Interviewer: What surface of the target does the binder cover?

Designer: The target is a bacterial DRTGG domain-containing protein, and the binder, an antibody Fv, covers an early helix, a hydrophobic strand, an arginine-bearing loop and the edge of a later helix. All structures and shifts in binding here are computed from predicted interfaces, not measured.

Interviewer: The target sequence is: MLLRDIVPLLDAVVLSGRRWLDIDIGRAFSSDLMSDVLAFSPEGTLLLTGLTNIQVVRTCEISGICAVLFVRGKVPGQQVIELAEQFNLPLLACNYSMFEASGRLFQSGVKGCR

The starting design is: VH: QVQLVQSGAEVKKPGSSVKVSCKASGGSSRSDEVSWVRQAPGQGLEWMGSIKPVVNKTNYAQKFQGRVTITADESTSTAYMELSSLRSEDTAVYYCARVDVYGFDHWGQGTLVTVSS VL: DIQMTQSPSSVSASVGDRVTITCRASQGIRKNLNWYQQKPGKAPKLLIYAADRLQSGVPSRFSGSGSGTDFTLTISSLQPEDFATYYCQQDFSLWTFGQGTKVEIK

In silico complex, binder last:
């Protein structure tokens, strides 16, 4: 499913990275533990997280995460958004919990990671 | 169901300023980003700038940098565009539009601003 | 700034004709290209987004194609209500409109 279609699915907002909304999202990983992201997220994965610190973006750069969805209405600070823009990493936010957001994505055909 | 209602037409003198309002009603929870576009008589569409309140971000087209100010009042669901140092070539219809991931999906009715000496 | 150039600037056509309008970006914009229809005295109306996706409520005779720098809007069988001006718009880096293409009755 395209990243831009996740927006109406989760009633999300695009924080940055509008130019990348045409990327295809086949897999997602839901975690607040960045060591697990490094270990288990293949390149091209959507990350769902409740963390809004700069290490999220740095981890995504290293792991090749293609987009980040912040859950529970969390919105990162401007420094995080600016770094994500430098890394061509689109950022979304939604009000759903991690479980509800993950569930809706899974029902729409997005697969998990092991 | 989303409607954008703009303030009424204005006649202005060169060198003055104009402030156009754009009130959203019937809104969606998906986007609060508003963009401003103008169209001079018989001419094409010209993007002026936008505001995304969720991240407190404004962007301006280079042509309008220093003359345009875009603001929003979340409590009234109203966006504003102020253009200063008006010239006769600023005579145009000014539109607000909601920015969605699917483009500018809802537009205000337009506000004619006439600049004449 | 990304410049958007439309061709032709106007086209004269009859009801039932196939009409093709092109839009060229000054740099690659992926599929970040939208098409709008505008009738005199009215606000623009979104027709196509993401180069080739039809907005809800838009007739299927409208289609879009392209990626990168070259994009096309096609009206497969022109109807009386399709006489209007059409604009492309990039949304890759902020927003820029093309200069417009006027579709007129022959």
């Amino acid at each position: 499913m395209l990243l831009r279609d996740i927006v109406p699915l989760l009633d999300a907002v695009v924080l940055s990275g509008r130019r990348w909304l045409d990327i295809d999202i086949g897999r997602a990983f839901s975690s607040d533990l960045m060591s697990d992201v490094l270990a288990f997220s293949p390149e091209g994965t959507l990350l769902l997280t409740g963390l809004t610190n700069i290490q999220v973006v740095r981890t995504c750069e290293i792991s090749g995460i293609c987009a980040v969805l912040f859950v529970r209405g969390k919105v990162p600070g401007q420094q995080v958004i600016e770094l994500a823009e430098q890394f061509n990493l689109p950022l979304l936010a939604c009000n759903y919990s991690m479980f509800e957001a993950s569930g809706r994505l899974f029902q729409s055909g997005v697969k998990g990671c092991r | 169901q989303v409607q954008l209602v703009q303030s009424g037409a204005e006649v202005k003198k060169p060198g003055s300023s104009v402030k156009v309002s754009c009130k959203a009603s019937g809104g969606s929870s998906r986007s609060d980003e508003v963009s401003w576009v103008r169209q001079a008589p018989g001419q094409g569409l010209e993007w002026m700038g936008s505001i995304k309140p969720v991240v407190n971000k404004t962007n301006y087209a280079q042509k309008f940098q220093g003359r345009v100010t875009i603001t929003a009042d979340e409590s009234t669901s109203t966006a504003y565009m102020e253009l200063s140092s008006l010239r006769s070539e600023d005579t145009a219809v000014y539109y607000c539009a909601r920015v969605d991931v699917y483009g500018f999906d809802h537009w205000g009715q337009g506000t004619l601003v006439t600049v004449s000496s | 700034d990304i410049q958007m150039t439309q061709s032709p600037s106007s086209v004269s056509a009859s009801v039932g004709d196939r009409v093709t309008i092109t839009c060229r970006a000054s740099q690659g914009i992926r599929k970040n290209l939208n098409w709008y229809q505008q009738k005199p005295g009215k606000a623009p109306k979104l027709l196509i987004y993401a180069a080739d996706r039809l907005q809800s409520g838009v007739p299927s005779r409208f289609s879009g194609s392209g990626s990168g720098t070259d994009f096309t809007l096609t009206i497969s069988s022109l109807q009386p209500e399709d006489f209007a001006t059409y604009y492309c718009q990039q949304d890759f880096s902020l927003w820029t409109f093309g200069q417009g293409t006027k579709v007129e009755i022959k």

With each chain numbered sequentially, where do they meet?

Designer: In CDR-H3, heavy-chain Val101 nestles against target Arg4, Val7 and Leu21, while heavy-chain Tyr102 lies along the early helix. CDR-H2 covers target Leu15 and Ile81. The light chain meets target Arg4 and Asp5, along with the loop running from Arg18 to Asp22.

Interviewer: What does light-chain D91E do?

Designer: It comes out ahead in the prediction and becomes the working design. The aspartate in CDR-L3 forms a salt bridge with target Arg18. Glutamate carries the same charge one carbon farther out and pairs with both Arg18 and Arg4, which probably explains the gain.

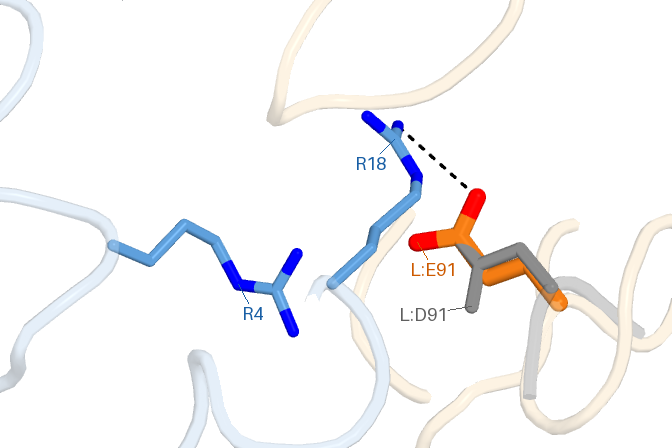
Light-chain D91E beside target Arg4 and Arg18, with the old side chain gray, the new one orange and target residues blue. Only one of the repeated predictions is pictured each time, with dashes for its possible hydrogen bonds; the discussion ignores those that don't recur across predictions.

Interviewer: How about heavy-chain V55S+V99D+D100E?

Designer: That design is expected to be a much weaker binder. Beforehand, heavy-chain Val55 rests on target Leu15 and Ile81, heavy-chain Val99 grazes target Arg18, and heavy-chain Asp100 makes a backbone hydrogen bond to it. The variant cannot be placed reliably, so lost hydrophobic contact is only one possible cause.

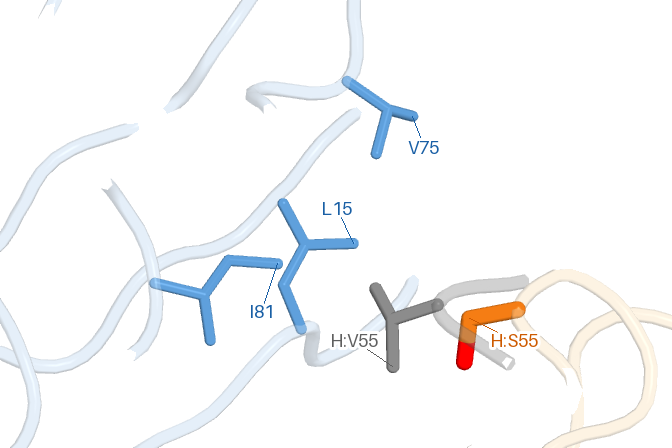
Heavy-chain V55S, overlaid on the earlier pose, near target Leu15, Val75 and Ile81.

Interviewer: And light-chain F92Y?

Designer: The prediction is about level, so the change is not kept. With either ring, this CDR-L3 residue lies against target Arg19 and makes a backbone hydrogen bond to it. The added hydroxyl finds no evident partner.

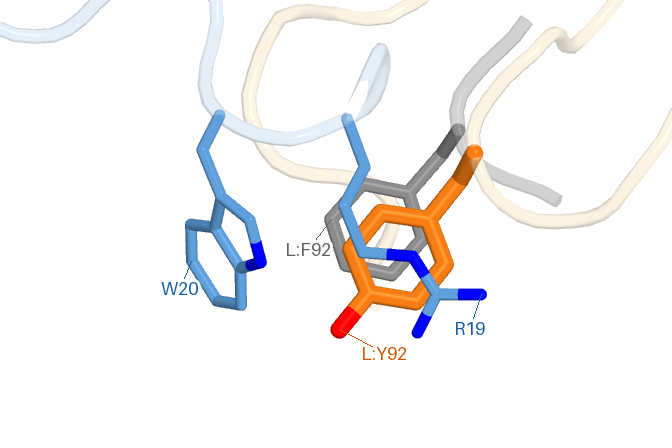
Light-chain F92Y beside target Arg19 and Trp20.

Interviewer: What happens with heavy-chain Y102F + light-chain A50N+E91P?

Designer: It falls far behind in the prediction, with no dependable binding arrangement. The changes remove the hydroxyl that bonds to target Asp5 and the carboxylate that pairs with target Arg4 and Arg18, and they enlarge a residue brushing Arg4. Any of these could contribute.

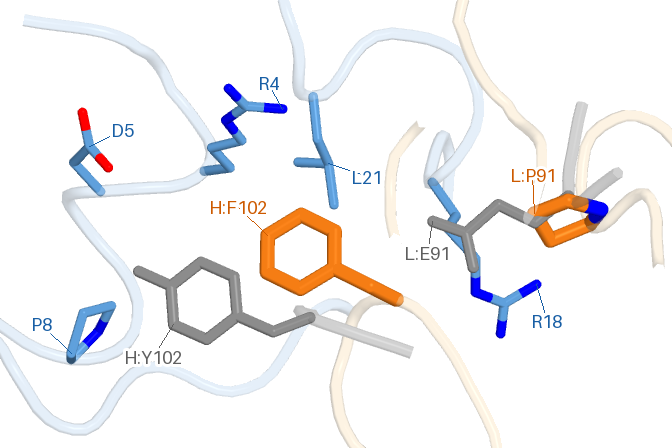
Heavy-chain Y102F and light-chain E91P among target Arg4, Asp5, Pro8 and Arg18.

Interviewer: What about heavy-chain Y102L by itself?

Designer: It is expected to hurt badly. Tyrosine covers target Arg4 and Pro8 and hydrogen bonds to Asp5, whereas leucine holds no lasting contact. Light-chain Glu91 also loses its bridge to target Arg4. Hydrophobic character alone apparently cannot replace a flat ring with a polar tip.

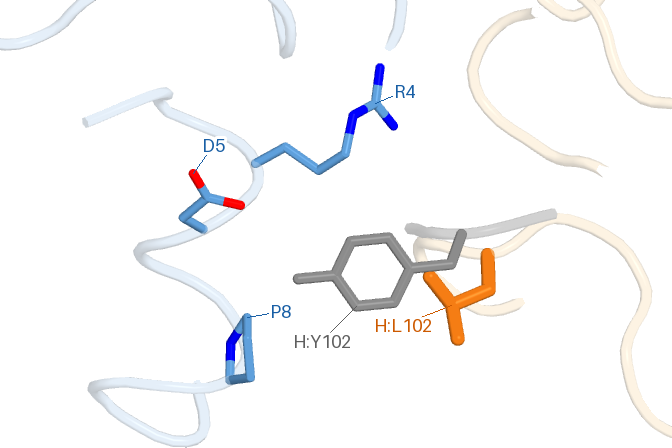
Heavy-chain Y102L next to target Arg4, Asp5 and Pro8.

Interviewer: How does heavy-chain N56D+K57R fare?

Designer: This is expected to be a stronger binder, and both changes join the working design. Neither original CDR-H2 residue engages the target consistently. The new arginine hydrogen bonds to target Gln78 and forms a salt bridge with Glu85, while the aspartate stays unengaged. Heavy-chain Arg30 also settles onto target Val7 and Pro8. Reaching the later helix is a plausible cause, though neither change is tested alone.

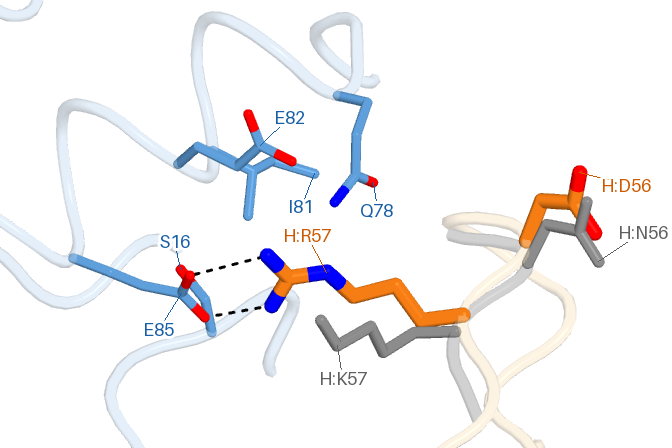
Heavy-chain N56D+K57R near target Gln78, Ile81, Glu82 and Glu85.

Interviewer: And heavy-chain R57L + light-chain F92Y?

Designer: The pair comes out behind in the prediction. Leucine only skims target Gln78, giving up the hydrogen bond and the bridge to Glu85, and heavy-chain Val54 leaves target Leu15. The tyrosine keeps its contacts and is neutral alone, so losing arginine is the likelier cause.

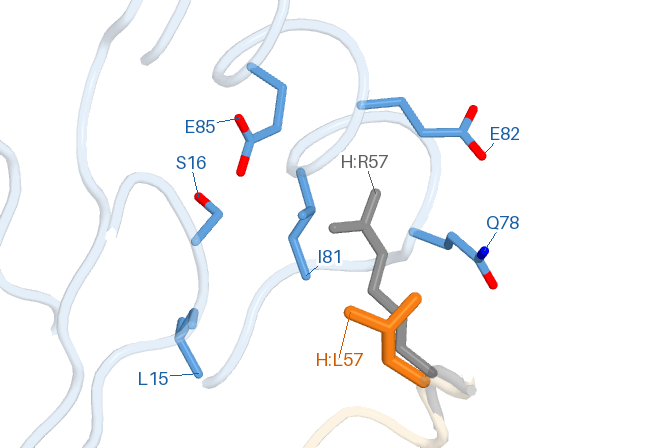
Heavy-chain R57L with target Leu15, Gln78 and Glu85.

Interviewer: What comes of heavy-chain K52Y+V55D + light-chain R53Y?

Designer: Much weaker binding is expected. Heavy-chain residue 52 trades a hydrogen bond to the backbone of target Val14 for contact with Leu15. Heavy-chain residue 55 shifts from target Leu15 and Ile81 to Val75, and light-chain residue 53 loses its salt bridge to target Asp5. Placing a charge on a hydrophobic patch while removing two polar links seems costly.

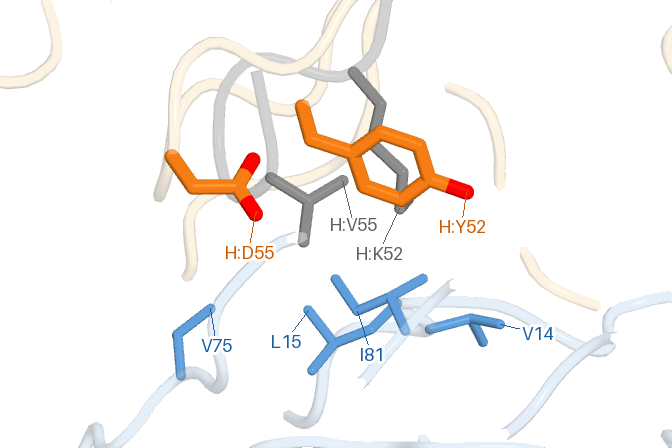
Heavy-chain K52Y+V55D beside target Val14, Leu15, Val75 and Ile81.

Interviewer: Where does heavy-chain V101E + light-chain R30H land?

Designer: Far behind in the prediction, without a trustworthy structure. Glutamate brings charge to where valine touches target Val7 and Leu21. Histidine replaces a CDR-L1 arginine that lies on target Trp20 and pairs with Asp22. Either could unsettle the interface.

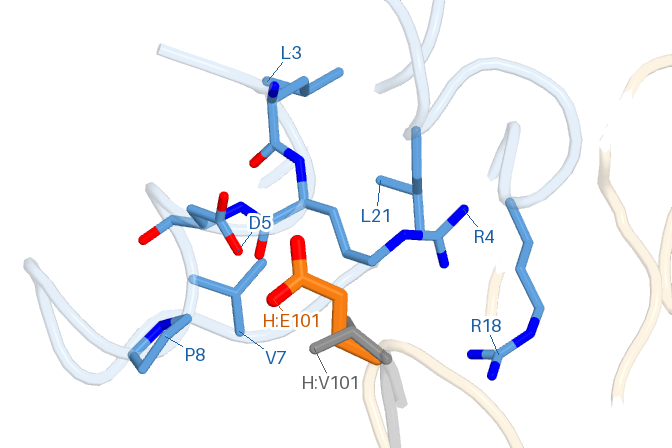
Heavy-chain V101E, overlaid on the earlier pose, among target Arg4, Val7 and Leu21.

Interviewer: And heavy-chain V101I?

Designer: That change is expected to hurt. Isoleucine keeps target Val7 and Leu21 and adds Val14, but loses both the packing and the backbone hydrogen bond with Arg4. Neighbouring heavy-chain Tyr102 loses its bond to target Asp5. One extra carbon may be enough to shift the loop off the helix.

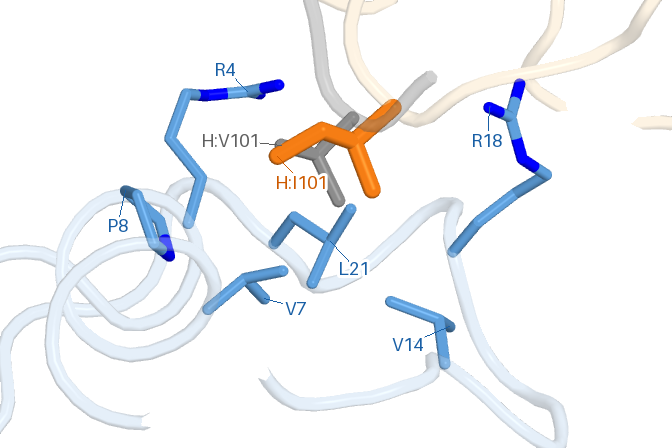
Heavy-chain V101I among target Arg4, Val7, Val14 and Leu21.

Interviewer: What does heavy-chain S28G + light-chain F92Y give?

Designer: Essentially a tie in the prediction, and the working design stands. The CDR-H1 position has no persistent contact as serine or glycine, and tyrosine meets target Arg19 just as phenylalanine does. Light-chain Glu91 gains packing against target Arg18, to no apparent benefit.

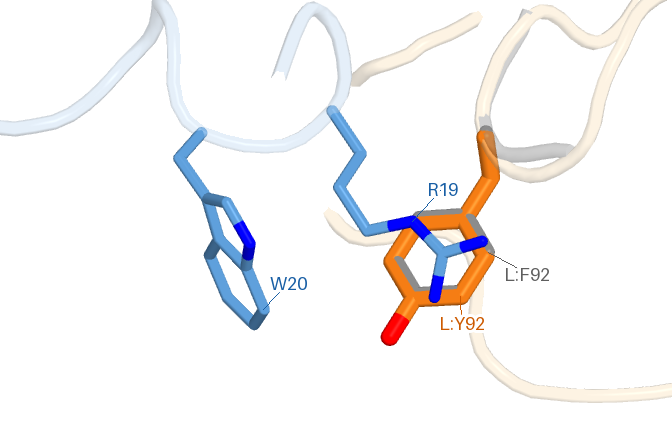
Light-chain F92Y with target Arg19 and Trp20.

Interviewer: How about heavy-chain R30L+Y102F + light-chain R30K?

Designer: This design is expected to bind far more weakly. Leucine loses the arginine's hold on target Val7 and Pro8, and phenylalanine retains Pro8 but not Arg4 or Asp5. Lysine still touches target Trp20 but no longer pairs with Asp22. The blame cannot be divided, but even similar side chains can lose specific polar contacts.

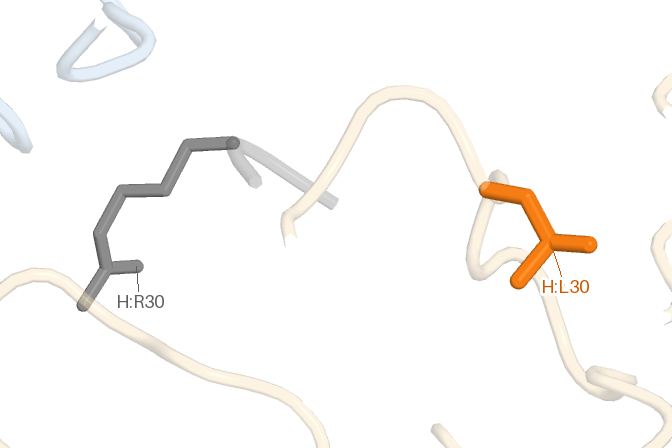
Heavy-chain R30L, with the old binder overlaid on the new pose and no target residue near enough to draw.

Interviewer: And heavy-chain R57W+V101D + light-chain S93Y?

Designer: It trails by a wide margin in the prediction, and its new contacts are too uncertain to read. Tryptophan cannot replace the salt bridge to target Glu85, and aspartate probably suits the nonpolar site at target Val7 and Leu21 poorly. The original serine only brushes target Arg19, and the effect of enlarging it is unclear.

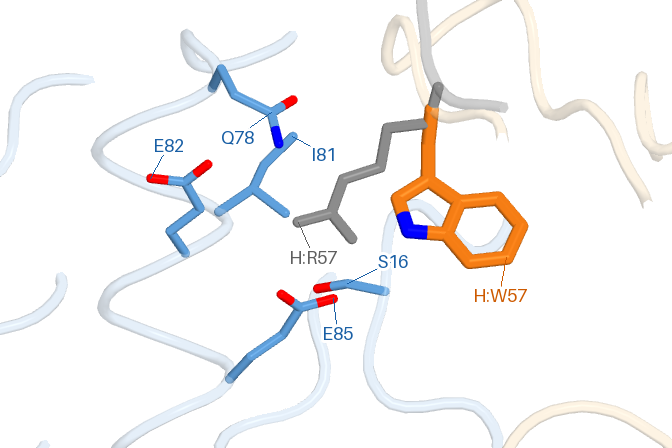
Heavy-chain R57W, overlaid on the earlier pose, near target Gln78, Ile81 and Glu85.

Interviewer: What happens with light-chain E91D?

Designer: The reversal comes out behind in the prediction, so glutamate stays. Aspartate holds target Arg18 but loses Arg4, and the heavy chain sheds contacts with target Asp5, Val7 and Pro8. This supports the idea that reach matters here, since the charge is unchanged.

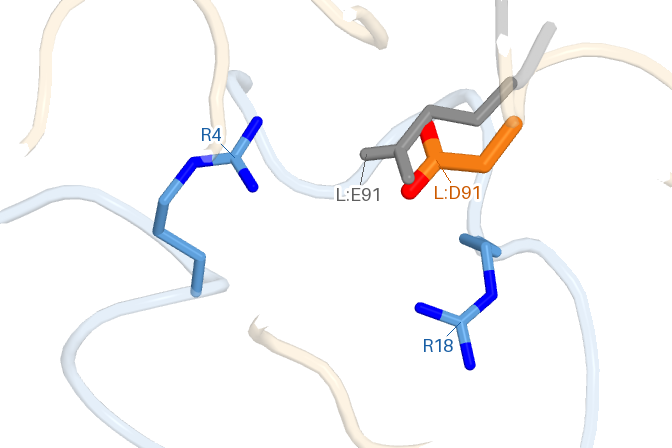
Light-chain E91D beside target Arg4 and Arg18.

Interviewer: What of heavy-chain V101P + light-chain N32D+S93D?

Designer: Together they are expected to hurt greatly, and no reliable complex emerges. Proline may distort a backbone that hydrogen bonds to target Arg4. Light-chain Asn32 bonds to the backbone of target Arg19, which aspartate may not manage without the amide. Two acids near that arginine evidently do not rescue the design.

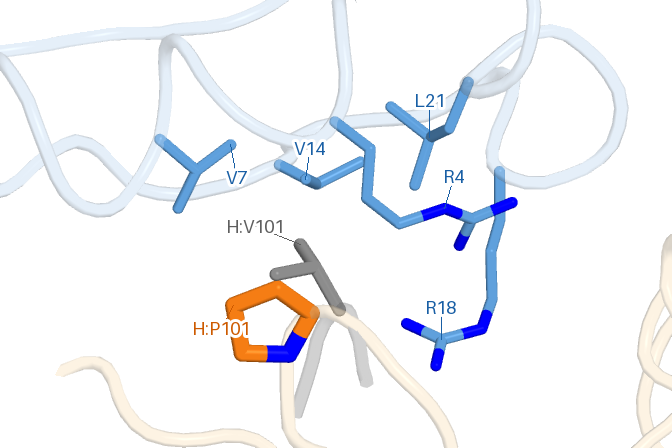
Heavy-chain V101P, overlaid on the earlier pose, among target Arg4, Val7 and Leu21.

Interviewer: How does heavy-chain S29D+V99I + light-chain A50D do?

Designer: It comes out far behind in the prediction. Light-chain Asp50 turns a glancing contact with target Arg4 into a salt bridge, while the other two positions make little contact before or after. However, heavy-chain Arg30 leaves target Val7 and Pro8, and heavy-chain Val54 leaves target Leu15. Those losses may outweigh the new bridge, though they do not clearly explain so large a drop.

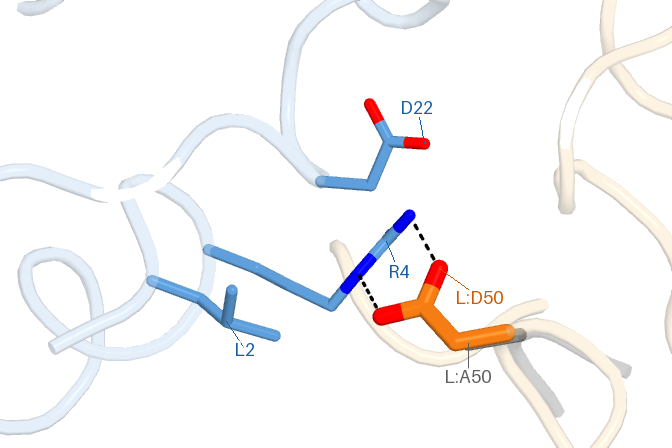
Light-chain A50D near target Leu2, Arg4 and Asp22.

Interviewer: And heavy-chain V54I+D100T + light-chain F92Y?

Designer: That combination is expected to help, and all three changes enter the working design. Where valine touches only target Leu15, isoleucine spans Val13, Leu15 and Val75. Threonine preserves the backbone hydrogen bond to target Arg18, and tyrosine the contacts with Arg19. Heavy-chain Arg30 and Tyr102 lose packing on the early helix. Broader hydrophobic coverage may drive the gain, but removing the aspartate could matter too.

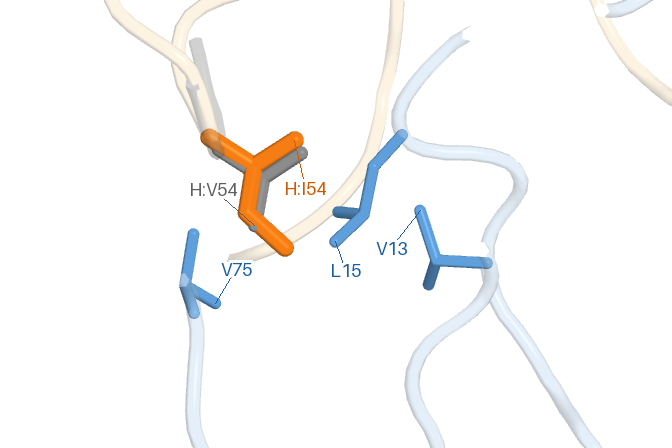
Heavy-chain V54I beside target Val13, Leu15 and Val75.

Interviewer: What about heavy-chain R30P + light-chain R30Y+N32S?

Designer: It is expected to be a much weaker binder. Both CDR-L1 positions disengage, giving up target Trp20, the salt bridge to Asp22 and the hydrogen bond to the Arg19 backbone. The heavy-chain position has no stable contact either way, so the light-chain losses look more important, although proline could reshape its own loop.

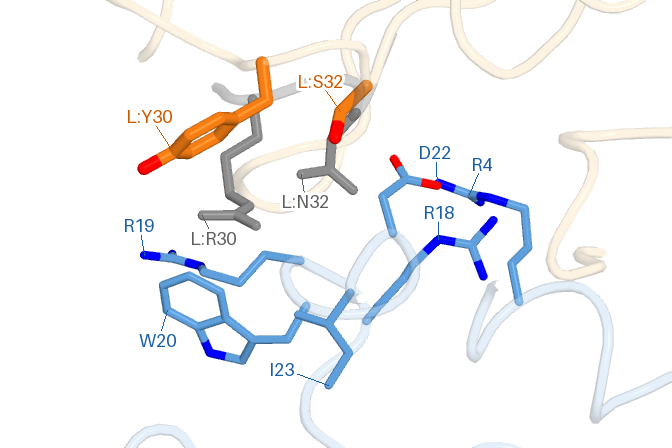
Light-chain R30Y+N32S near target Arg19, Trp20 and Asp22.

Interviewer: Which design is best overall?

Designer: The one carrying heavy-chain V54I+N56D+K57R+D100T + light-chain D91E+F92Y. It comes out far ahead of the start in the prediction, with a confidently modelled interface.

Its sequence is: VH: QVQLVQSGAEVKKPGSSVKVSCKASGGSSRSDEVSWVRQAPGQGLEWMGSIKPIVDRTNYAQKFQGRVTITADESTSTAYMELSSLRSEDTAVYYCARVTVYGFDHWGQGTLVTVSS VL: DIQMTQSPSSVSASVGDRVTITCRASQGIRKNLNWYQQKPGKAPKLLIYAADRLQSGVPSRFSGSGSGTDFTLTISSLQPEDFATYYCQQEYSLWTFGQGTKVEIK

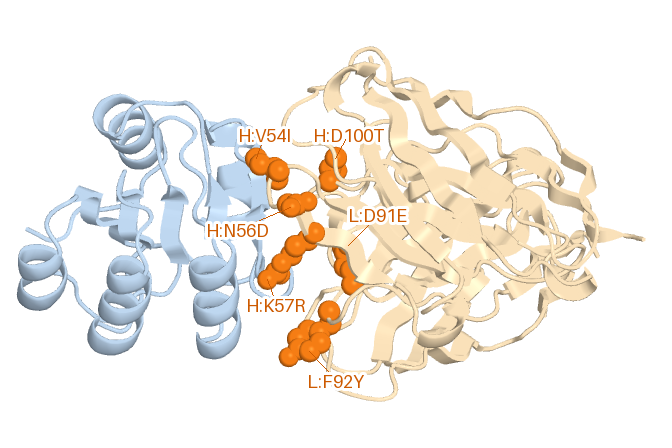
The whole final complex, with the target pale blue, the binder pale orange and side chains that differ from the start as orange spheres.

Interviewer: So what does this target want from a binder?

Designer: The predictions favor hydrophobic side chains at heavy-chain positions 54 and 55, here isoleucine and valine, over target Val13, Leu15, Val75 and Ile81. Beside them, heavy-chain Arg57 reaches target Gln78 and Glu85. Valine fares best at heavy-chain position 101, where even isoleucine falls behind. Tyrosine is strongly preferred to leucine at heavy-chain position 102, although it is not among the final design's steady contacts.

Near the target's arginines, the predictions favor light-chain Glu91 over aspartate, though only its bridge to target Arg18 persists in the final complex. They also favor keeping light-chain Arg30, Asn32 and Arg53, which meet target Asp22, the Arg19 backbone and Asp5 respectively, but that evidence comes from combined changes. Light-chain position 92 accepts either phenylalanine or tyrosine.

Also judging from combined changes, the things to avoid are acids at heavy-chain positions 55 and 101, proline at contact positions in either chain's third loop, and gaining one salt bridge at the cost of packing elsewhere.